# Designing an antibody Fv against a PIN family toxin

The target was the PIN family toxin component of a toxin-antitoxin system from Prosthecomicrobium hirschii.

Target sequence: MIDPFLIDECLYPGLVGVANARGHHATHVVHRGLQGRRDEHLMPFILQGNFIFVTSNTRDFLRLYAREAIHPGLILFLPGNLDRDLQAEFFAIALDTVEAMDDLINKVVEVRSDRSVTIRTLSKG

Starting Fv, numbered sequentially along each chain: VH: QVQLQQSGAELVKPGASVKLSCTPSGFAFTSKLIQWVKQRPEQGLEWIGRILIRNGIKKYDPKFQGKATITADTSSNTAYLQLSSLTSEDTAVYYCASENPKLGYRSGLAYWGQGTTVTVSS VL: DIEMTQSPSSLGVSVGEKVTMSCKSSQNLVNIYTGKNLLAWYQQKPGQSPKLLIYWASTRASGVPDRFTGTGSGTDFTLTISSVKAEDLAVYYCQQSYSKRLTFGAGTKLELK

The two are predicted to dock like this:
């Protein structure tokens, strides 16, 4: 069973529907009233809610997640400025991967511009 | 039209190995999570394991660790089940199956291959 | 691991009768985030591959006749055929997908009298 998804402010809120149509629970930063928060202030909410976080803000969140001893997992769309259709495509690729994994504890799933996927372990050493 | 095409029947001797194939068609092949299921004559269904063809992520039922090896070839979009050190207990029909990607996660196995009969005979 | 127990192991019926069969899991199959019960039912006719009938405990798969109904939640599930037809001769399997390891029940064989 997969933990719920939280979709970052920088991504299309319609991705909630992509997850829901596939039988997952998801919400969006705006729908939770968290818009405009600094990235580091989102971390307590993410961790407390067991959210798998979805973002294209690679550098900031890799840095934040590297500070955590344990986290529910991070999904990154490595290209910036993806349009809505591309975001839906990249999220579907990420979901295919996540659905095949045992869990995302301390994992980062990266979807690259060529649609390849890298899975990395990232946590406070 | 979604289809899972499996390789033909196998008649093999004890101690040998066999490699079965499953080739999905009718949707994006590399994004498919392919399940393998065993059914011995007049017996129930046993899950062997699964693989995501796109990147080779796999999982086995512990009962089949050491017996089964699941692999995939992205270029041919084919999943494989290899069975080693065959015994009479391996005589079965082997199915590949997958979920409907439009229905999503854990929506049951909507697509099934026709099955490959493996007969282990001395 | 999650064990699936089906009962009865076999069942003889006449055309037009209502049939129920049981599937019990060793643990709760509810996805607490979506509320879905992660249980499927399959029909397997002699010489054929299994066919998905019901997923998420109660949702009929495309093309499945209305006479097939899945009910139940948590650990106790039921497949009902409201009026059996001769073509319903098959073995019926339940399957949990809550765990990362899928498991099937042993099956209920439906035989026409």
């Amino acid at each position: 069973m997969i933990d719920p998804f939280l979709i970052d402010e920088c991504l299309y809120p319609g991705l909630v529907g992509v997850a829901n149509a596939r039988g997952h629970h998801a919400t969006h930063v705006v729908h939770r009233g968290l818009q405009g928060r600094r990235d580091e202030h989102l971390m307590p909410f993410i961790l407390q809610g067991n959210f798998i976080f979805v973002t294209s803000n690679t550098r900031d969140f890799l840095r934040l997640y590297a500070r955590e001893a344990i986290h529910p997992g991070l999904i990154l769309f490595l290209p910036g400025n993806l349009d809505r259709d591309l975001q839906a495509e990249f999220f579907a690729i990420a979901l295919d991967t996540v659905e095949a994994m045992d869990d995302l504890i301390n994992k980062v799933v990266e979807v690259r511009s060529d649609r390849s996927v890298t899975i990395r372990t990232l946590s406070k050493g | 039209q979604v289809q899972l095409q499996q390789s033909g029947a196998e008649l093999v001797k004890p101690g040998a190995s066999v490699k079965l194939s499953c080739t999905p068609s009718g949707f994006a092949f590399t994004s498919k999570l392919i399940q393998w299921v065993k059914q011995r004559p007049e017996q129930g269904l046993e899950w062997i394991g699964r693989i995501l063809i796109r990147n080779g992520i796999k999982k086995y039922d512990p009962k089949f660790q050491g017996k089964a090896t699941i692999t995939a070839d992205t270029s041919s979009n084919t999943a494989y089940l290899q069975l080693s050190s065959l015994t009479s207990e391996d005589t079965a029909v082997y199915y590949c199956a997958s979920e409907n990607p439009k229905l999503g996660y854990r929506s049951g196995l909507a697509y099934w291959g026709q099955g490959t009969t493996v007969t282990v005979s001395s | 691991d999650i064990e699936m127990t089906q009962s009865p192991s076999s069942l003889g019926v006449s055309v037009g009768e209502k049939v129920t069969m049981s599937c019990k899991s060793s643990q709760n199959l509810v996805n607490i985030y979506t509320g879905k019960n992660l249980l499927a039912w399959y029909q397997q006719k002699p010489g054929q591959s299994p066919k998905l009938l019901i997923y998420w405990a109660s949702t009929r798969a495309s093309g499945v006749p209305d006479r097939f109904t899945g009910t139940g939640s948590g650990t106790d599930f039921t497949l009902t055929i409201s009026s059996v037809k001769a073509e319903d001769l098959a073995v019926y399997y339940c399957q949990q997908s809550y765990s990362k390891r899928l498991t099937f029940g042993a099956g209920t064989k439906l035989e026409l009298k």

Every structure and outcome here was predicted, and none rests on a binding measurement.

## 1. CDR-H2 and CDR-L3

VH L52→N with VL Y98→S was strongly disfavored by the calculation. VH L52 had rested against target A100, while VL Y98 had covered target M1 and shared a backbone hydrogen bond with it. The mutant could not be placed reliably, so lost nonpolar contact is only a plausible explanation.

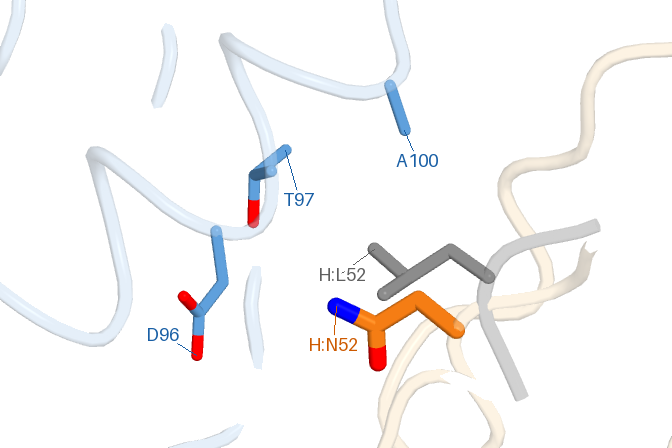
VH L52→N near target D96, T97 and A100, with the old side chain gray, the new one orange and target residues blue. The close-ups each come from a single predicted structure, whose polar contacts are dashed; the description keeps to bonds found in a majority of the models.

## 2. CDR-H1 and CDR-H2

VH S31→Y with VH L52→R was predicted to be highly deleterious. VH S31 had only grazed target D96, and no dependable binding mode emerged for the mutant. Arginine, like asparagine, may have been a poor partner for the methyl group of target A100, though the bulky tyrosine could also have mattered.

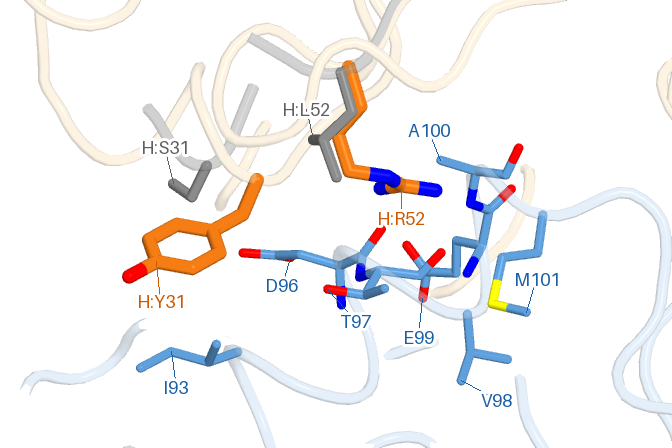
VH L52→R and S31→Y, laid onto the reference pose near target D96, T97 and A100.

## 3. CDR-H3 and CDR-L1

Together, VH Y105→A, VH R106→F and VL N31→Y were predicted to stabilize the complex, and this mutant became the reference. VH Y105 had contacted target I2, H24 and E99, with a backbone hydrogen bond to target R22. Alanine kept only the target E99 contact, adding a backbone hydrogen bond there. VH F106 took over target I2 and H24, whereas arginine had merely brushed target M1.

VL Y31 retained the asparagine's contact with target M1, and also met target I2 and hydrogen-bonded to its backbone. Better aromatic coverage of these hydrophobic residues may have outweighed packing lost elsewhere, including at target D102.

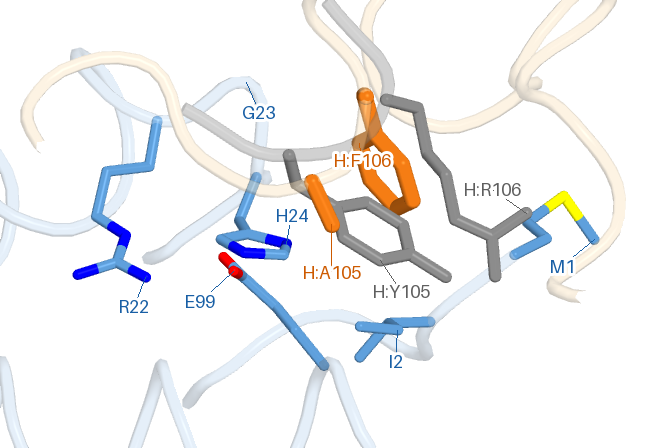
VH Y105→A and R106→F beside target I2, H24 and E99.

## 4. Neighbors in CDR-H3

VH A105→Y with VH F106→S was predicted to be roughly neutral, and the reference stood. Serine gave up target I2 and H24, but the restored tyrosine covered both while still engaging target E99. Apparently either position could supply a ring to this patch.

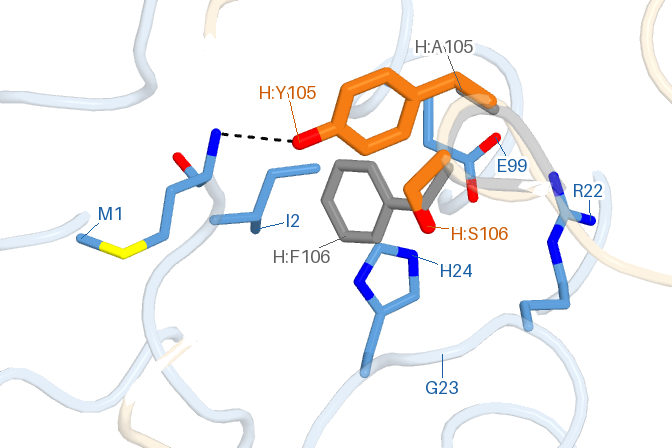
VH A105→Y and F106→S beside target I2, R22, H24 and E99.

## 5. CDR-H2, CDR-H3 and CDR-L1

VH I57→T, VH G104→V and VL Y33→S made the Fv far less likely to bind, by the model. VH I57 had met target A100, VH G104 had skimmed target R22 and E99, and VL Y33 had lain across target D3, P4 and H25. With the mutant's placement uncertain, lost packing and crowding at the former glycine both remained possible causes.

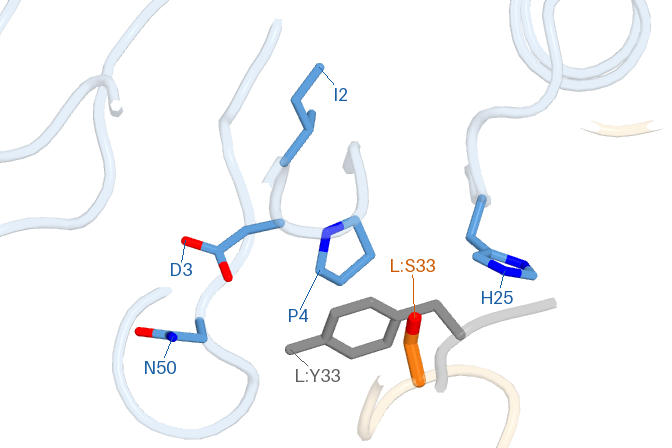
VL Y33→S near target D3, P4 and H25.

## 6. CDR-H2 and CDR-L1

The calculation strongly disfavored VH N55→S with VL Y33→A, and gave no trustworthy complex. VH N55 had made only glancing contact with target T97 and V117. Suspicion therefore fell again on removing the VL ring, a shape well suited to lying against proline and histidine.

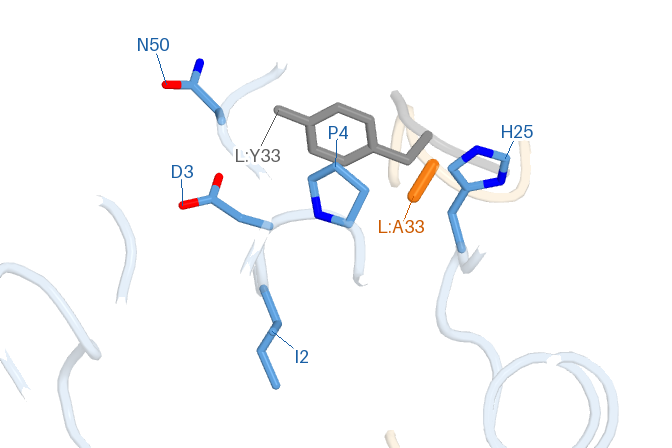
VL Y33→A, laid onto the reference pose near target D3, P4 and H25.

## 7. CDR-H1 and CDR-H3

VH K32→R with VH E99→S was predicted to be beneficial, and both swaps were carried forward. VH K32 had formed a salt bridge with target D96 but also sat near the positive target R22. Arginine made no lasting target contact, nor did either residue at VH 99. Charge repulsion may have eased, but the contacts did not clearly explain the gain.

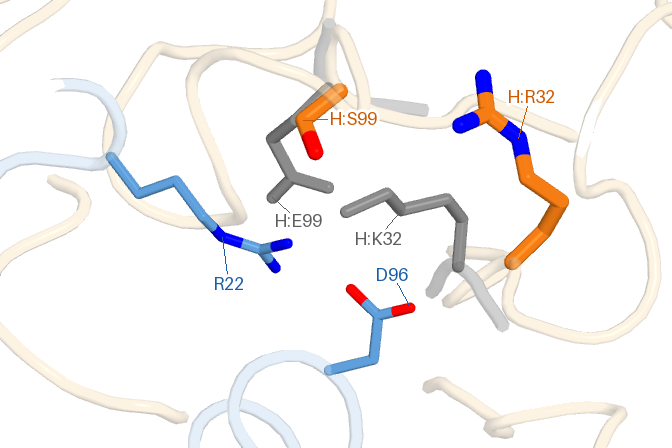
VH K32→R and E99→S, with target R22 and D96.

## 8. CDR-H2 and CDR-L1 again

VH K59→S with VL Y33→T was predicted to destabilize the complex. At VH 59, a salt bridge to target D102 became a hydrogen bond. Threonine at VL 33 still touched target P4 and H25, and VH N55 gained a hydrogen bond to target T97. The cost may have come from the lost charge pairing, threonine's smaller surface, or both.

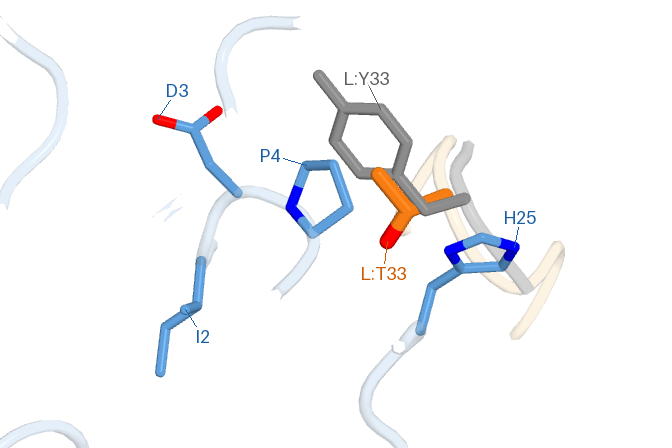
VL Y33→T beside target P4 and H25.

## 9. Along CDR-H3

VH K102→N with VH F106→G was disfavored by the calculation. Contact between VH 102 and target A21 and R22 stayed marginal, while glycine lost the phenylalanine's hold on target M1, I2 and H24. Neither VH 105 nor VH 106 now offered a ring, which was the likelier cause.

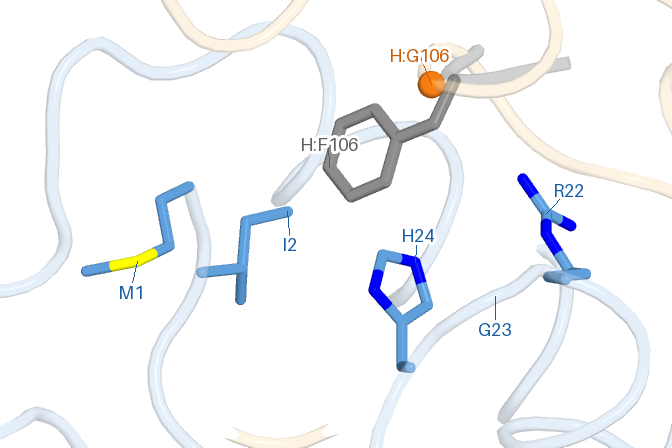
VH F106→G near target M1, I2 and H24.

## 10. CDR-H3 and CDR-L3

VH A105→Y with VL S97→T was predicted to be deleterious. Tyrosine simply repeated alanine's interactions with target E99, and VL 97 lost a faint contact with target M1. With VH F106 present, a second ring seemingly had little to add. Mixed gains and losses elsewhere left the decline unexplained.

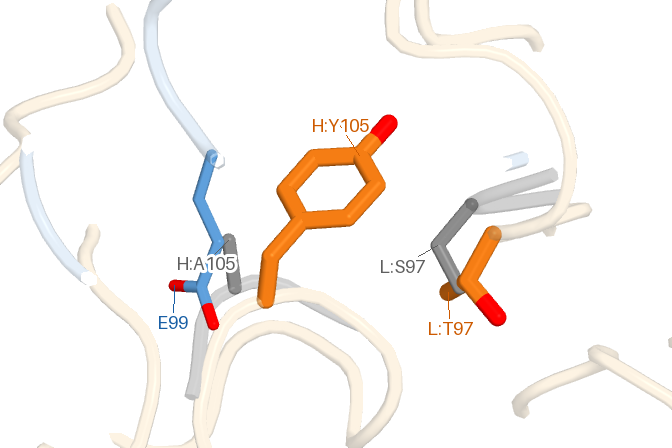
VH A105→Y and VL S97→T, with target E99.

## 11. CDR-H3 and CDR-L3 again

VH P101→S with VL Y98→D was favored by the calculation and became the reference. Serine preserved the backbone hydrogen bond to target R22. At VL 98, packing against target M1 gave way to a hydrogen bond with its backbone, and a carboxylate may suit this amino terminus. Elsewhere, VH N55 gained a hydrogen bond to target T97, while VL K100 lost one to target M101. Neither swap was tested alone.

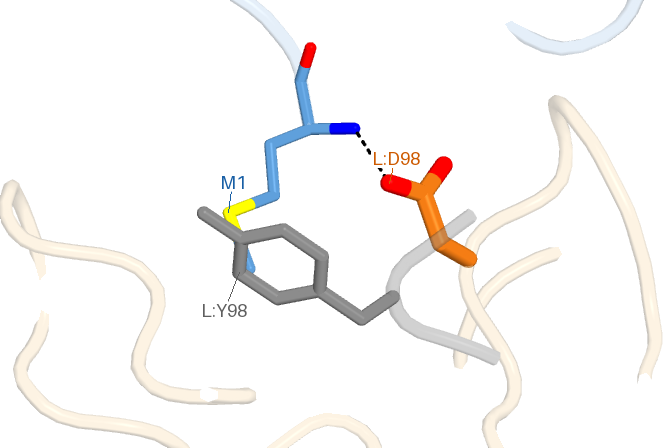
VL Y98→D beside target M1.

## 12. CDR-H2 and CDR-H3

VH R50→N with VH K102→Y was predicted to destabilize the complex greatly. VH 50 lost its hydrogen bond to the backbone of target A100. The Fv docked differently, with VH 102 leaving target A21 and R22 to meet target Y12, R84 and D85, hydrogen-bonding to the last. The arginine may have anchored the earlier orientation, or the tyrosine may have encouraged another.

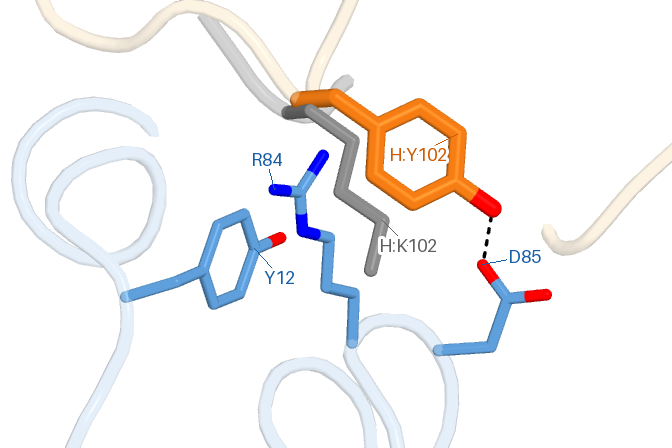
VH K102→Y near target Y12, R84 and D85, with the old binder laid onto the new pose.

## 13. Within CDR-L1

With VL L29→M and VL Y31→N, the Fv was about as likely to bind, by the model, and the reference was retained. VL 29 lost its slight touch on target M1. Asparagine kept target M1 but released target I2 and H24, while VL I32 picked up target M1 and VL Y33 reached target D3. These neighbors may have compensated, suggesting that VL Y31 was dispensable here.

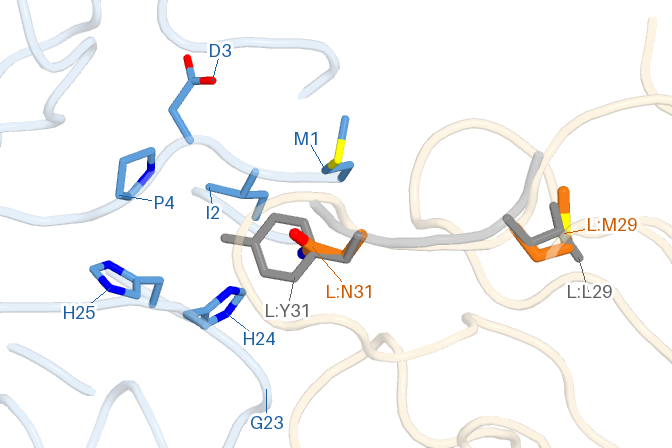
VL Y31→N and L29→M near target M1, I2, D3 and H24.

## 14. The middle of CDR-H3

The calculation heavily disfavored VH L103→F with VH G104→L. The original leucine had lightly touched target A21 and R22, and the glycine target R22 and E99. No reliable arrangement was found for the mutant. As with valine earlier, a side chain at VH 104 may have crowded the interface or distorted the loop.

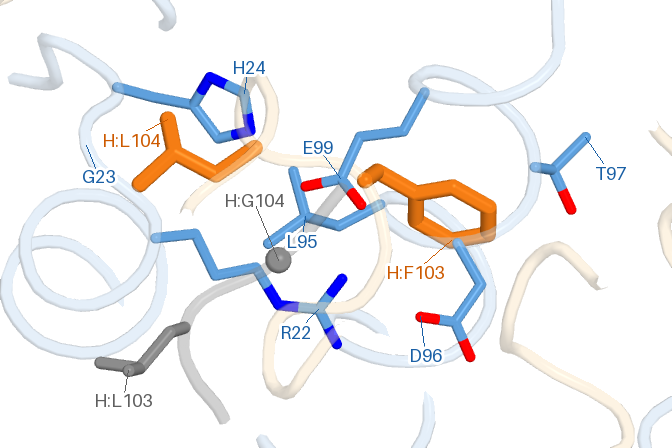
VH G104→L and L103→F, laid onto the reference pose near target R22 and E99.

## What the predictions favor

The best design was mutant 11, far more likely to bind than the starting Fv, by the model. It carried VH K32→R, E99→S, P101→S, Y105→A and R106→F, plus VL N31→Y and Y98→D, and its interface was predicted with confidence.

Final sequence: VH: QVQLQQSGAELVKPGASVKLSCTPSGFAFTSRLIQWVKQRPEQGLEWIGRILIRNGIKKYDPKFQGKATITADTSSNTAYLQLSSLTSEDTAVYYCASSNSKLGAFSGLAYWGQGTTVTVSS VL: DIEMTQSPSSLGVSVGEKVTMSCKSSQNLVYIYTGKNLLAWYQQKPGQSPKLLIYWASTRASGVPDRFTGTGSGTDFTLTISSVKAEDLAVYYCQQSDSKRLTFGAGTKLELK

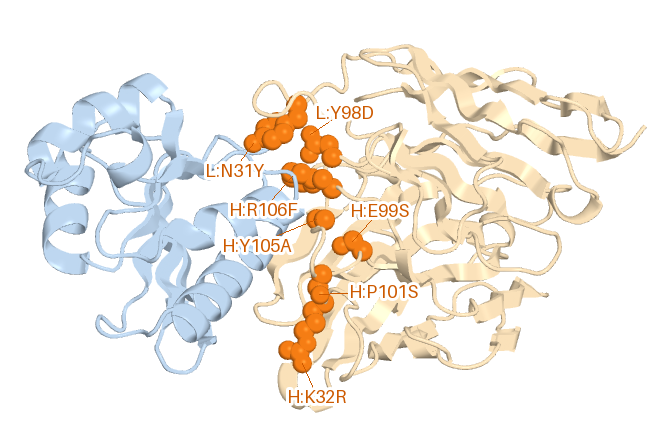
The final complex, with the target pale blue, the binder pale orange and side chains changed from the start as orange spheres.

The predictions favor a CDR-H3 aromatic ring against target I2 and H24, supplied here by VH F106 beside a small VH A105. They also favor tyrosine at VL 33 over target P4 and H25. Near target M1, a hydrogen-bonding aspartate at VL 98 is favored together with VH S101, while VL 31 appears to accept tyrosine or asparagine.

Around target A100, the preferred designs keep hydrophobic VH L52 and I57, with VH R50 bonding to the target backbone and a positive VH K59 paired with target D102. VH R32 and S99 are favored as a pair, without steady target contact.

Because swaps always came in groups, the cautions are inferences: avoid polar replacements at VH 52, small residues at VL 33, bulk at VH 104, short neutral side chains at VH 50 and 59, and leaving both VH 105 and 106 without a ring.